# A nanobody against a DUF6197 family protein

The target is a DUF6197 family protein from *Nonomuraea*, possibly a single domain of it.

Target sequence: MTTLDHHTIRKDAADTLRRLGWHQGNYIAKGPARTRSYRSVCMVEALGRAAGLPPAALGRSKCPAENMIVQWNAAQDLMIEIAAALGYDPGRGLNPRGFLTNWNDTKGRTFGEVLGALEGGGSA

Starting nanobody, numbered sequentially: QVQLVESGGGLVQPGGSLRLSCAASRSIEGSPYVGWYRQAPGKERESVASHLGTIYTYYADSVKGRFTISRDNAKNTVYLQMNSLKPEDTAVYYCTTDDDSGYGLSWGQGTQVTVSS

Folding the sequences together gives this model.
């Protein structure tokens, strides 16, 4: 992805899950550091990768570098957009990242639901 | 831990205006949440206004059209412009942003707003 178009990032995030596999419980499935880039990931990690952020960036509270603020802000805005479509209420105090990781990790969550949430913008 | 310092509270007559400021000890650019809560005596704390990411602004129904949240990232400062104040706006107002863990909120010490004749 060469631009910060939200639709493209959402599609690329879903494609990242299709390539690497979807994971619950952690941003990146546990394993050796040398395999980090190709282990399975949760929806939030896939979104960060698709926005152009380094691995595990969205698991932190701060942008990883000043020159990545554009990618960081796009990922934040997309997390809010996706969370809102899933019922996130900004008045309730849980930040949108926490909402999405909880949603991703919910017992019984399916891969199809996660792909739909990432690619949503249709009549879902 | 981020430090948040509120200022600008005070006593004002109904229909008056106040502008609250919140100075943050670190950059608030890129923060996924910055906002204002308030707590009136004997009531639970409630969200008043917030910015989420760069494109979302939330207001409680009770303040829509009267309050405006804004921020100046260069000054690491968040503002709450409060117009057409009513006695029911009387509360301690707290500035909030993501804590350093990213899973909760950091809070200022609060600033008292009293709307009374």
């Amino acid at each position: 992805m060469t631009t910060l178009d939200h639709h493209t990032i959402r599609k690329d995030a879903a494609d990242t899950l299709r390539r690497l596999g979807w994971h619950q419980g952690n941003y990146i499935a546990k394993g050796p550091a040398r395999t980090r880039s190709y282990r399975s990931v949760c929806m939030v990690e896939a979104l960060g990768r698709a926005a152009g952020l380094p691995p595990a960036a969205l698991g932190r509270s701060k942008c990883p570098a000043e020159n990545m603020i554009v990618q960081w802000n796009a990922a934040q805005d997309l997390m809010i957009e996706i969370a809102a479509a899933l019922g996130y209420d900004p008045g309730r105090g849980l930040n949108p990242r926490g909402f999405l990781t909880n949603w991703n990790d919910t017992k019984g969550r399916t891969f199809g639901e996660v792909l739909g949430a990432l690619e949503g913008g249709g009549s879902a | 831990q981020v430090q948040l310092v509120e200022s600008g509270g005070g006593l004002v007559q109904p229909g008056g205006s106040l502008r609250l400021s919140c100075a943050a000890s670190r950059s608030i650019e890129g923060s996924p949440y910055v906002g204002w809560y308030r707590q009136a005596p004997g009531k639970e704390r409630e969200s008043v206004a917030s910015h989420l990411g760069t494109i979302y602004t939330y207001y409680a129904d009770s303040v829509k059209g009267r309050f405006t949240i804004s921020r100046d990232n260069a000054k690491n400062t968040v503002y709450l412009q409060m117009n057409s104040l009513k006695p029911e706006d009387t509360a301690v107002y707290y500035c909030t942003t993501d804590d350093d863990s990213g899973y909760g909120l950091s809070w200022g010490q609060g600033t008292q707003v009293t709307v009374s004749s």

All structures and binding effects described here come from computation rather than experiment.

## 1. Gly30Asp + Leu52Tyr

Gly30Asp + Leu52Tyr gives a large predicted loss against the starting design. In the binder's CDR1, Gly30 makes a backbone hydrogen bond to target Trp72, while Leu52 in CDR2 rests against target Ile80, Tyr88 and Pro90. The candidate has no reliable modelled pose, and either enlarged side chain could be responsible.

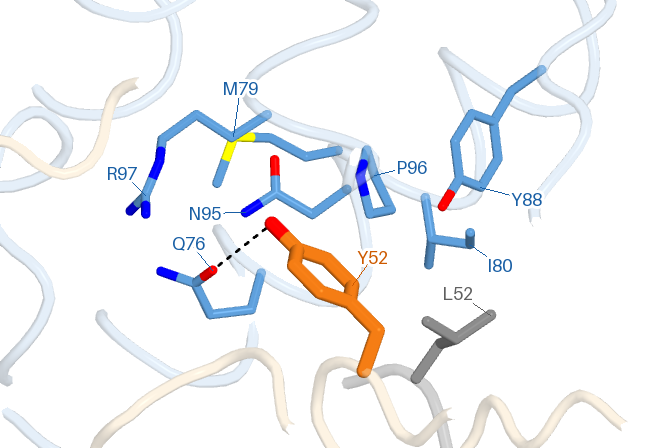
Leu52Tyr near target Ile80, Tyr88 and Pro96, with the old side chain gray, the new one orange and target residues blue. Throughout, dashed lines are the polar contacts of just the one model drawn; some don't hold up in repeat predictions, and the text doesn't count them.

## 2. Asp98Val

Asp98Val, in CDR3, is computed to be roughly neutral and is not kept. The aspartate only grazes target Asn95, and valine finds no steady partner. A hydrogen bond from binder Tyr103 to target Tyr27 also disappears, at little apparent cost.

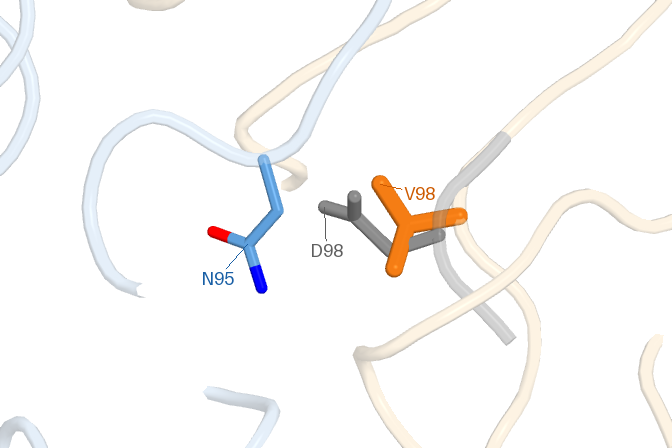
Asp98Val beside target Asn95.

## 3. Tyr33Lys + Leu105Phe

Tyr33Lys + Leu105Phe outperforms the starting design in silico and becomes the best design so far. In CDR1, Tyr33 hardly reaches target Pro90, whereas lysine donates hydrogen bonds to the backbone of Pro90 and Arg92. In CDR3, phenylalanine turns a glancing contact with target Gly93 into close packing. Both plausibly suit this loop's exposed backbone, though their contributions cannot be separated.

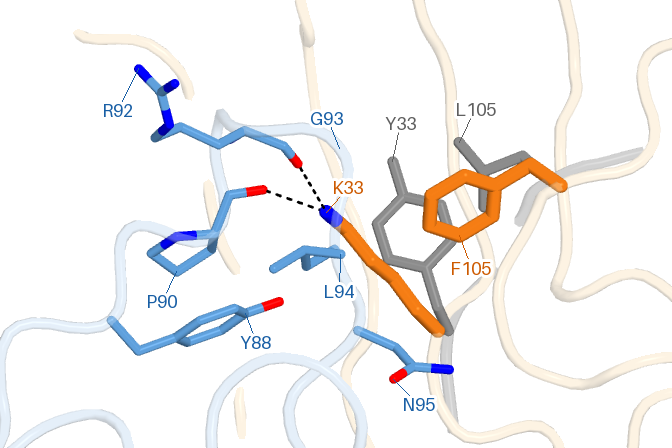
Tyr33Lys + Leu105Phe beside target Pro90, Arg92 and Gly93.

## 4. Leu52Tyr + Tyr58Phe

The CDR2 pair Leu52Tyr + Tyr58Phe is predicted to destabilize the complex severely. Leu52 had touched target Ile80, Tyr88, Pro90 and Pro96, and Tyr58 had covered target Pro90 and Gly91; now the binder cannot be placed with confidence. Both candidates carrying Tyr52 fare badly, suggesting crowding, although that mutation is never tested alone.

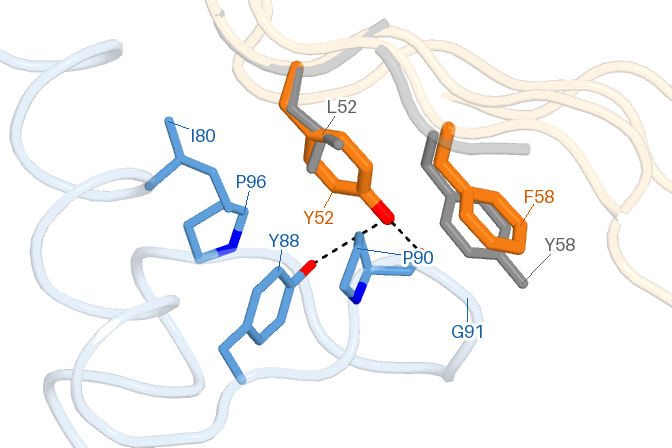
Leu52Tyr + Tyr58Phe near target Ile80, Tyr88, Pro90 and Gly91.

## 5. Gly53Leu

Gly53Leu is expected to reduce affinity sharply. This CDR2 glycine skims the target helix at Gln76, Asp77 and Ile80, and with leucine no dependable pose emerges. The loop may lie too near the helix for a bulky side chain, or need a backbone shape that favors glycine.

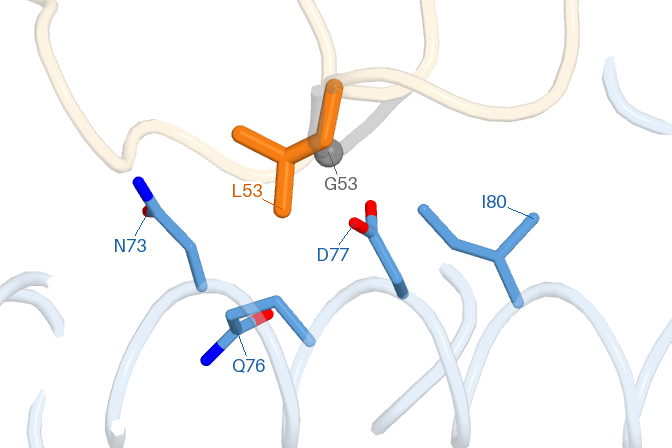
Gly53Leu facing target Gln76, Asp77 and Ile80.

## 6. Pro32Leu

With Pro32Leu in CDR1 comes a predicted gain, and the mutation is carried forward. Proline packs only against target Gln76, but leucine also reaches Met79, Ile80, Asn95, Pro96 and Arg97. It probably helps by burying nonpolar surface between the target's helix and the segment around Pro96.

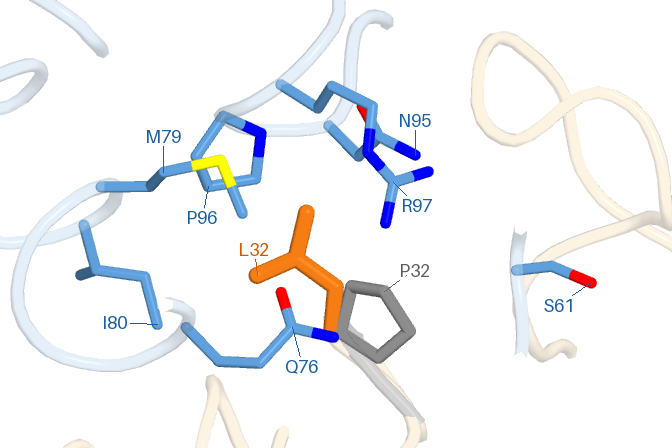
Pro32Leu among target Gln76, Met79, Ile80, Pro96 and Arg97.

## 7. Tyr103Gln

Tyr103Gln performs about as well in silico as the best design so far and is set aside. The CDR3 tyrosine lies against target Tyr27 and Gly98, hydrogen-bonding to the former. Glutamine trades the packing for hydrogen bonds to target Tyr27 and Thr101, so the ring appears dispensable.

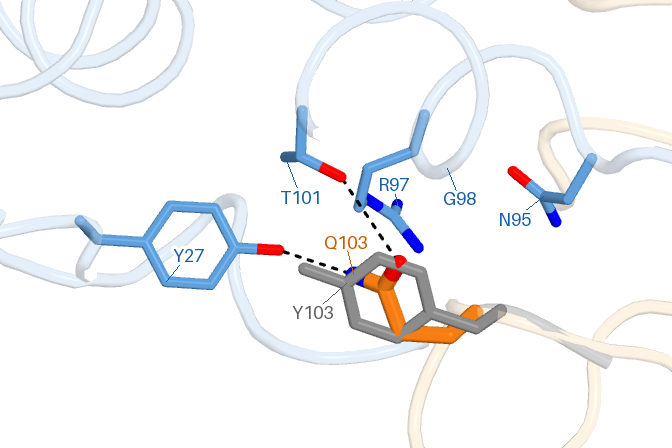
Tyr103Gln near target Tyr27, Gly98 and Thr101.

## 8. Gly53Lys + Ile55Thr

Gly53Lys + Ile55Thr is computed to be highly unfavorable. Beforehand, these CDR2 residues both meet target Asp77, Gly53 lightly and Ile55 closely; afterward, the pose is too uncertain to interpret. Lysine could in principle pair with that acid, but the result again suggests little room at position 53. The threonine may also contribute.

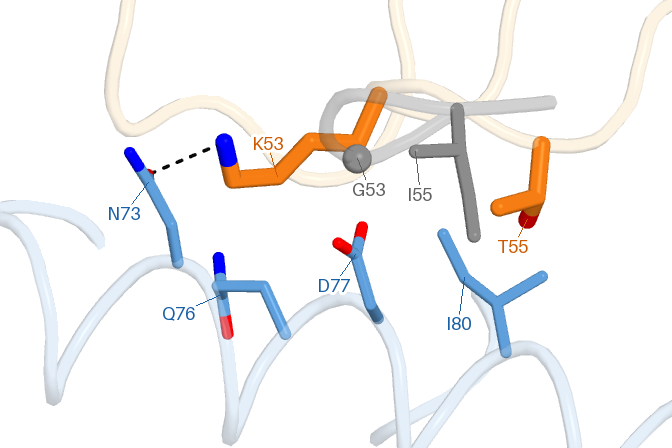
Gly53Lys + Ile55Thr near target Asp77 and Ile80.

## 9. Ser101Gly

Ser101Gly, in CDR3, is predicted to stabilize the complex and is retained. Serine and glycine alike merely brush target Gly59, so direct contact does not explain the result. Neighboring binder Asp100 gains hydrogen bonds to target Ser61, although some contacts elsewhere lapse. Glycine's flexibility may let the loop position that aspartate better.

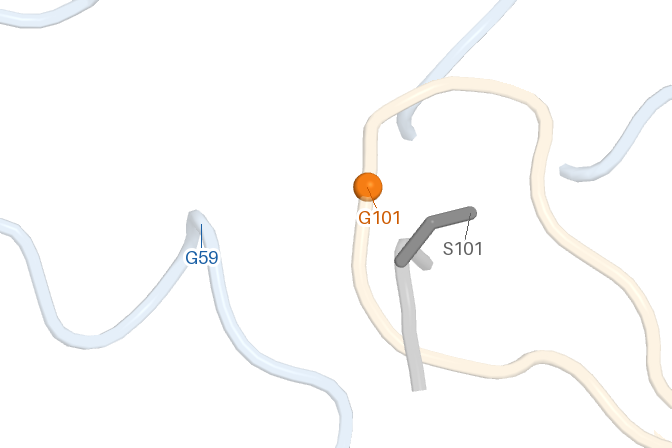
Ser101Gly beside target Gly59.

## 10. Lys33Asn + Phe105Leu

A large predicted loss follows Lys33Asn + Phe105Leu. The shorter asparagine in CDR1 keeps lysine's hydrogen bond to target Tyr88 but loses the one to the Pro90 backbone. In CDR3, phenylalanine spans target Gly93, Leu94 and Asn95, while leucine covers only Gly93. Reduced reach at either position could account for the decline.

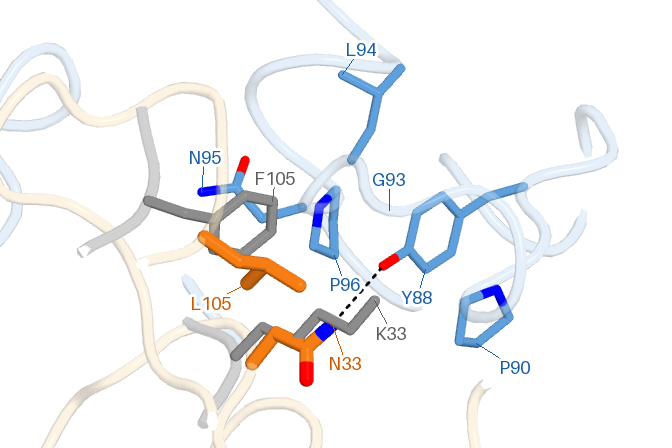
Lys33Asn + Phe105Leu near target Tyr88, Pro90, Gly93, Leu94 and Asn95.

## 11. Asp100Lys + Tyr103Met

Asp100Lys + Tyr103Met, both in CDR3, underperforms the best design so far in silico. Asp100 had formed a salt bridge with target Arg60 and hydrogen bonds to Ser61, and Tyr103 had contacted target Gly98 and Asn102. Neither replacement holds a steady contact. Reversing the charge beside an arginine is the likelier cause, since position 103 tolerates glutamine.

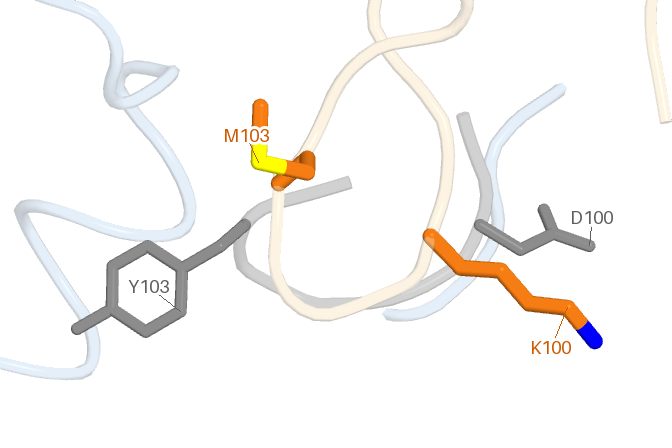
Asp100Lys + Tyr103Met, with the old binder laid onto the new pose and no target residue close enough to draw.

## 12. Leu32Met + Gly53Arg

Leu32Met + Gly53Arg is expected to reduce affinity greatly. Methionine preserves leucine's CDR1 packing. In CDR2, where glycine made only slight contact, arginine forms a salt bridge with target Asp77 and a hydrogen bond to target Asn73. These attractive contacts do not explain the outcome. Binder Gly30, Leu52 and Thr54 lose contacts, however, hinting that bulk at position 53 displaces the loops.

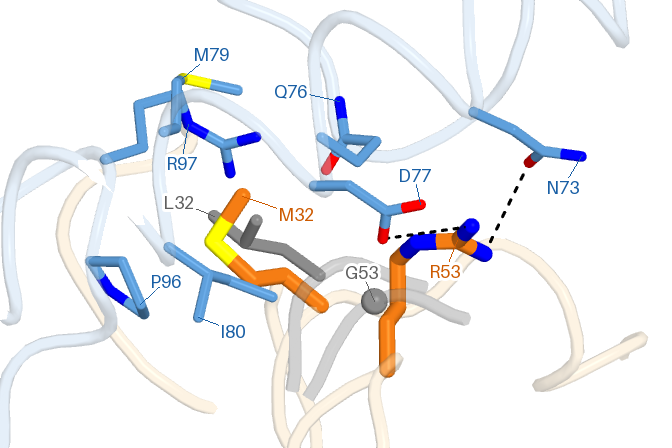
Leu32Met + Gly53Arg near target Asn73, Asp77, Met79 and Ile80.

## 13. Tyr58Met

On its own, Tyr58Met in CDR2 is predicted to destabilize the complex strongly. Tyrosine lies over target Pro90 and Gly91, and methionine leaves no trustworthy pose. A flat ring probably suits this proline–glycine surface better than a flexible chain. The hydroxyl may matter too, since the earlier phenylalanine also belonged to a large predicted loss.

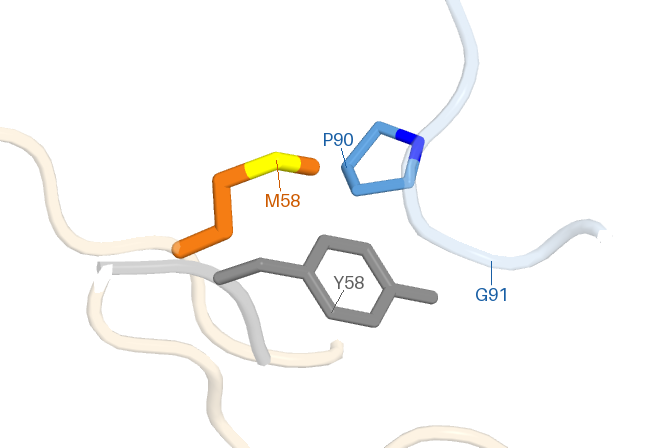
Tyr58Met beside target Pro90 and Gly91.

## 14. Ile55Lys + Tyr103Asp

Ile55Lys + Tyr103Asp is computed to be favorable and becomes the best design so far. In CDR2, lysine packs against target Asp77, which isoleucine by now only grazes; the charges are complementary, though no salt bridge is seen. In CDR3, aspartate gives up tyrosine's contacts with target Gly98 and Asn102 and makes no steady ones. Neither mutation can be credited individually.

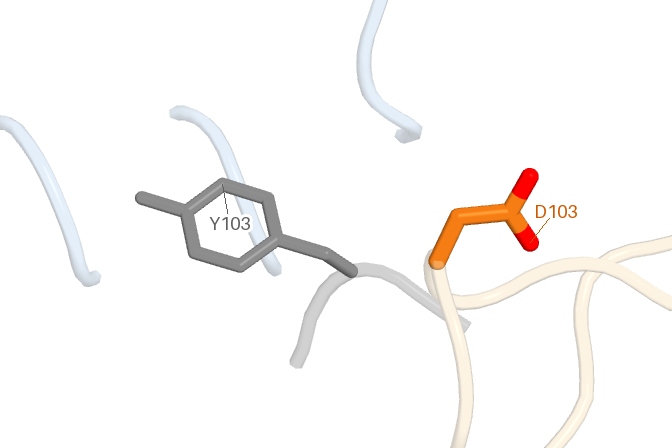
Tyr103Asp, with the old binder laid onto the new pose and no target residue near enough to show.

## 15. Gly30Ser + Asp100Glu

Gly30Ser + Asp100Glu brings a predicted loss and is not adopted. Serine in CDR1 keeps the backbone hydrogen bond to target Trp72 and adds packing, but binder Glu29 leaves target Ile69. In CDR3, the longer glutamate retains the salt bridge to target Arg60 while losing the hydrogen bonds to Ser61. Charge alone may therefore be insufficient, though serine could share the blame.

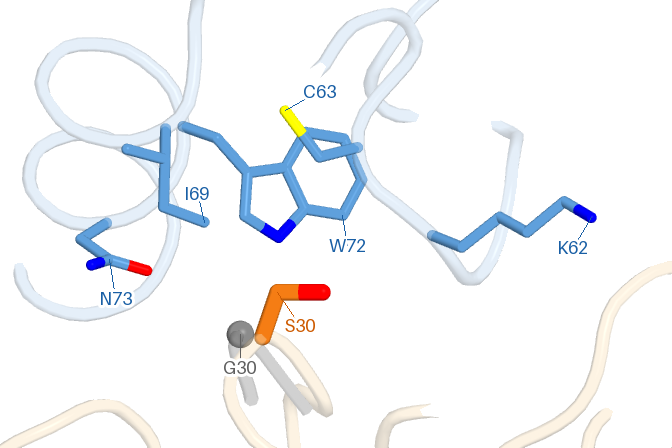
Gly30Ser near target Ile69, Trp72 and Asn73.

## What this target wants from a binder

The best design overall is candidate 14, which carries Pro32Leu + Tyr33Lys + Ile55Lys + Ser101Gly + Tyr103Asp + Leu105Phe. It far outperforms the start in silico, with a confidently modelled interface.

Final sequence: QVQLVESGGGLVQPGGSLRLSCAASRSIEGSLKVGWYRQAPGKERESVASHLGTKYTYYADSVKGRFTISRDNAKNTVYLQMNSLKPEDTAVYYCTTDDDGGDGFSWGQGTQVTVSS

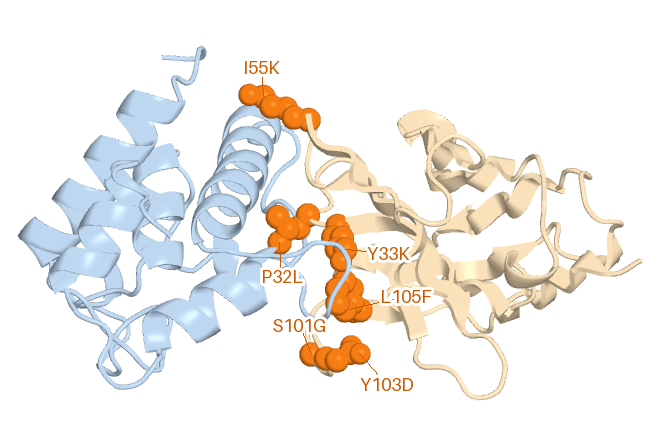
The final complex, with the target pale blue, the binder pale orange and side chains that differ from the start as orange spheres.

The predictions favor a nonpolar center, with binder Leu32 and Leu52 against target Ile80 and Pro96. Along the adjoining target loop, they favor Tyr58 over Pro90 and Gly91, and the pairing of a long hydrogen-bond donor, Lys33, with an aromatic Phe105.

Around this center, the favored contacts are polar. Binder Thr54 hydrogen-bonds to target Asp77, with Lys55 alongside. The short acid Asp100, next to flexible Gly101, engages target Arg60 and Ser61. Binder position 103 appears comparatively permissive.

Above all, the predictions argue against bulk at binder position 53 and against replacing Tyr58 with methionine. On the less direct evidence of paired mutations, they also discourage tyrosine at 52, replacing Gly30, shortening residues 33 and 105 together, and lengthening or reversing the charge of Asp100.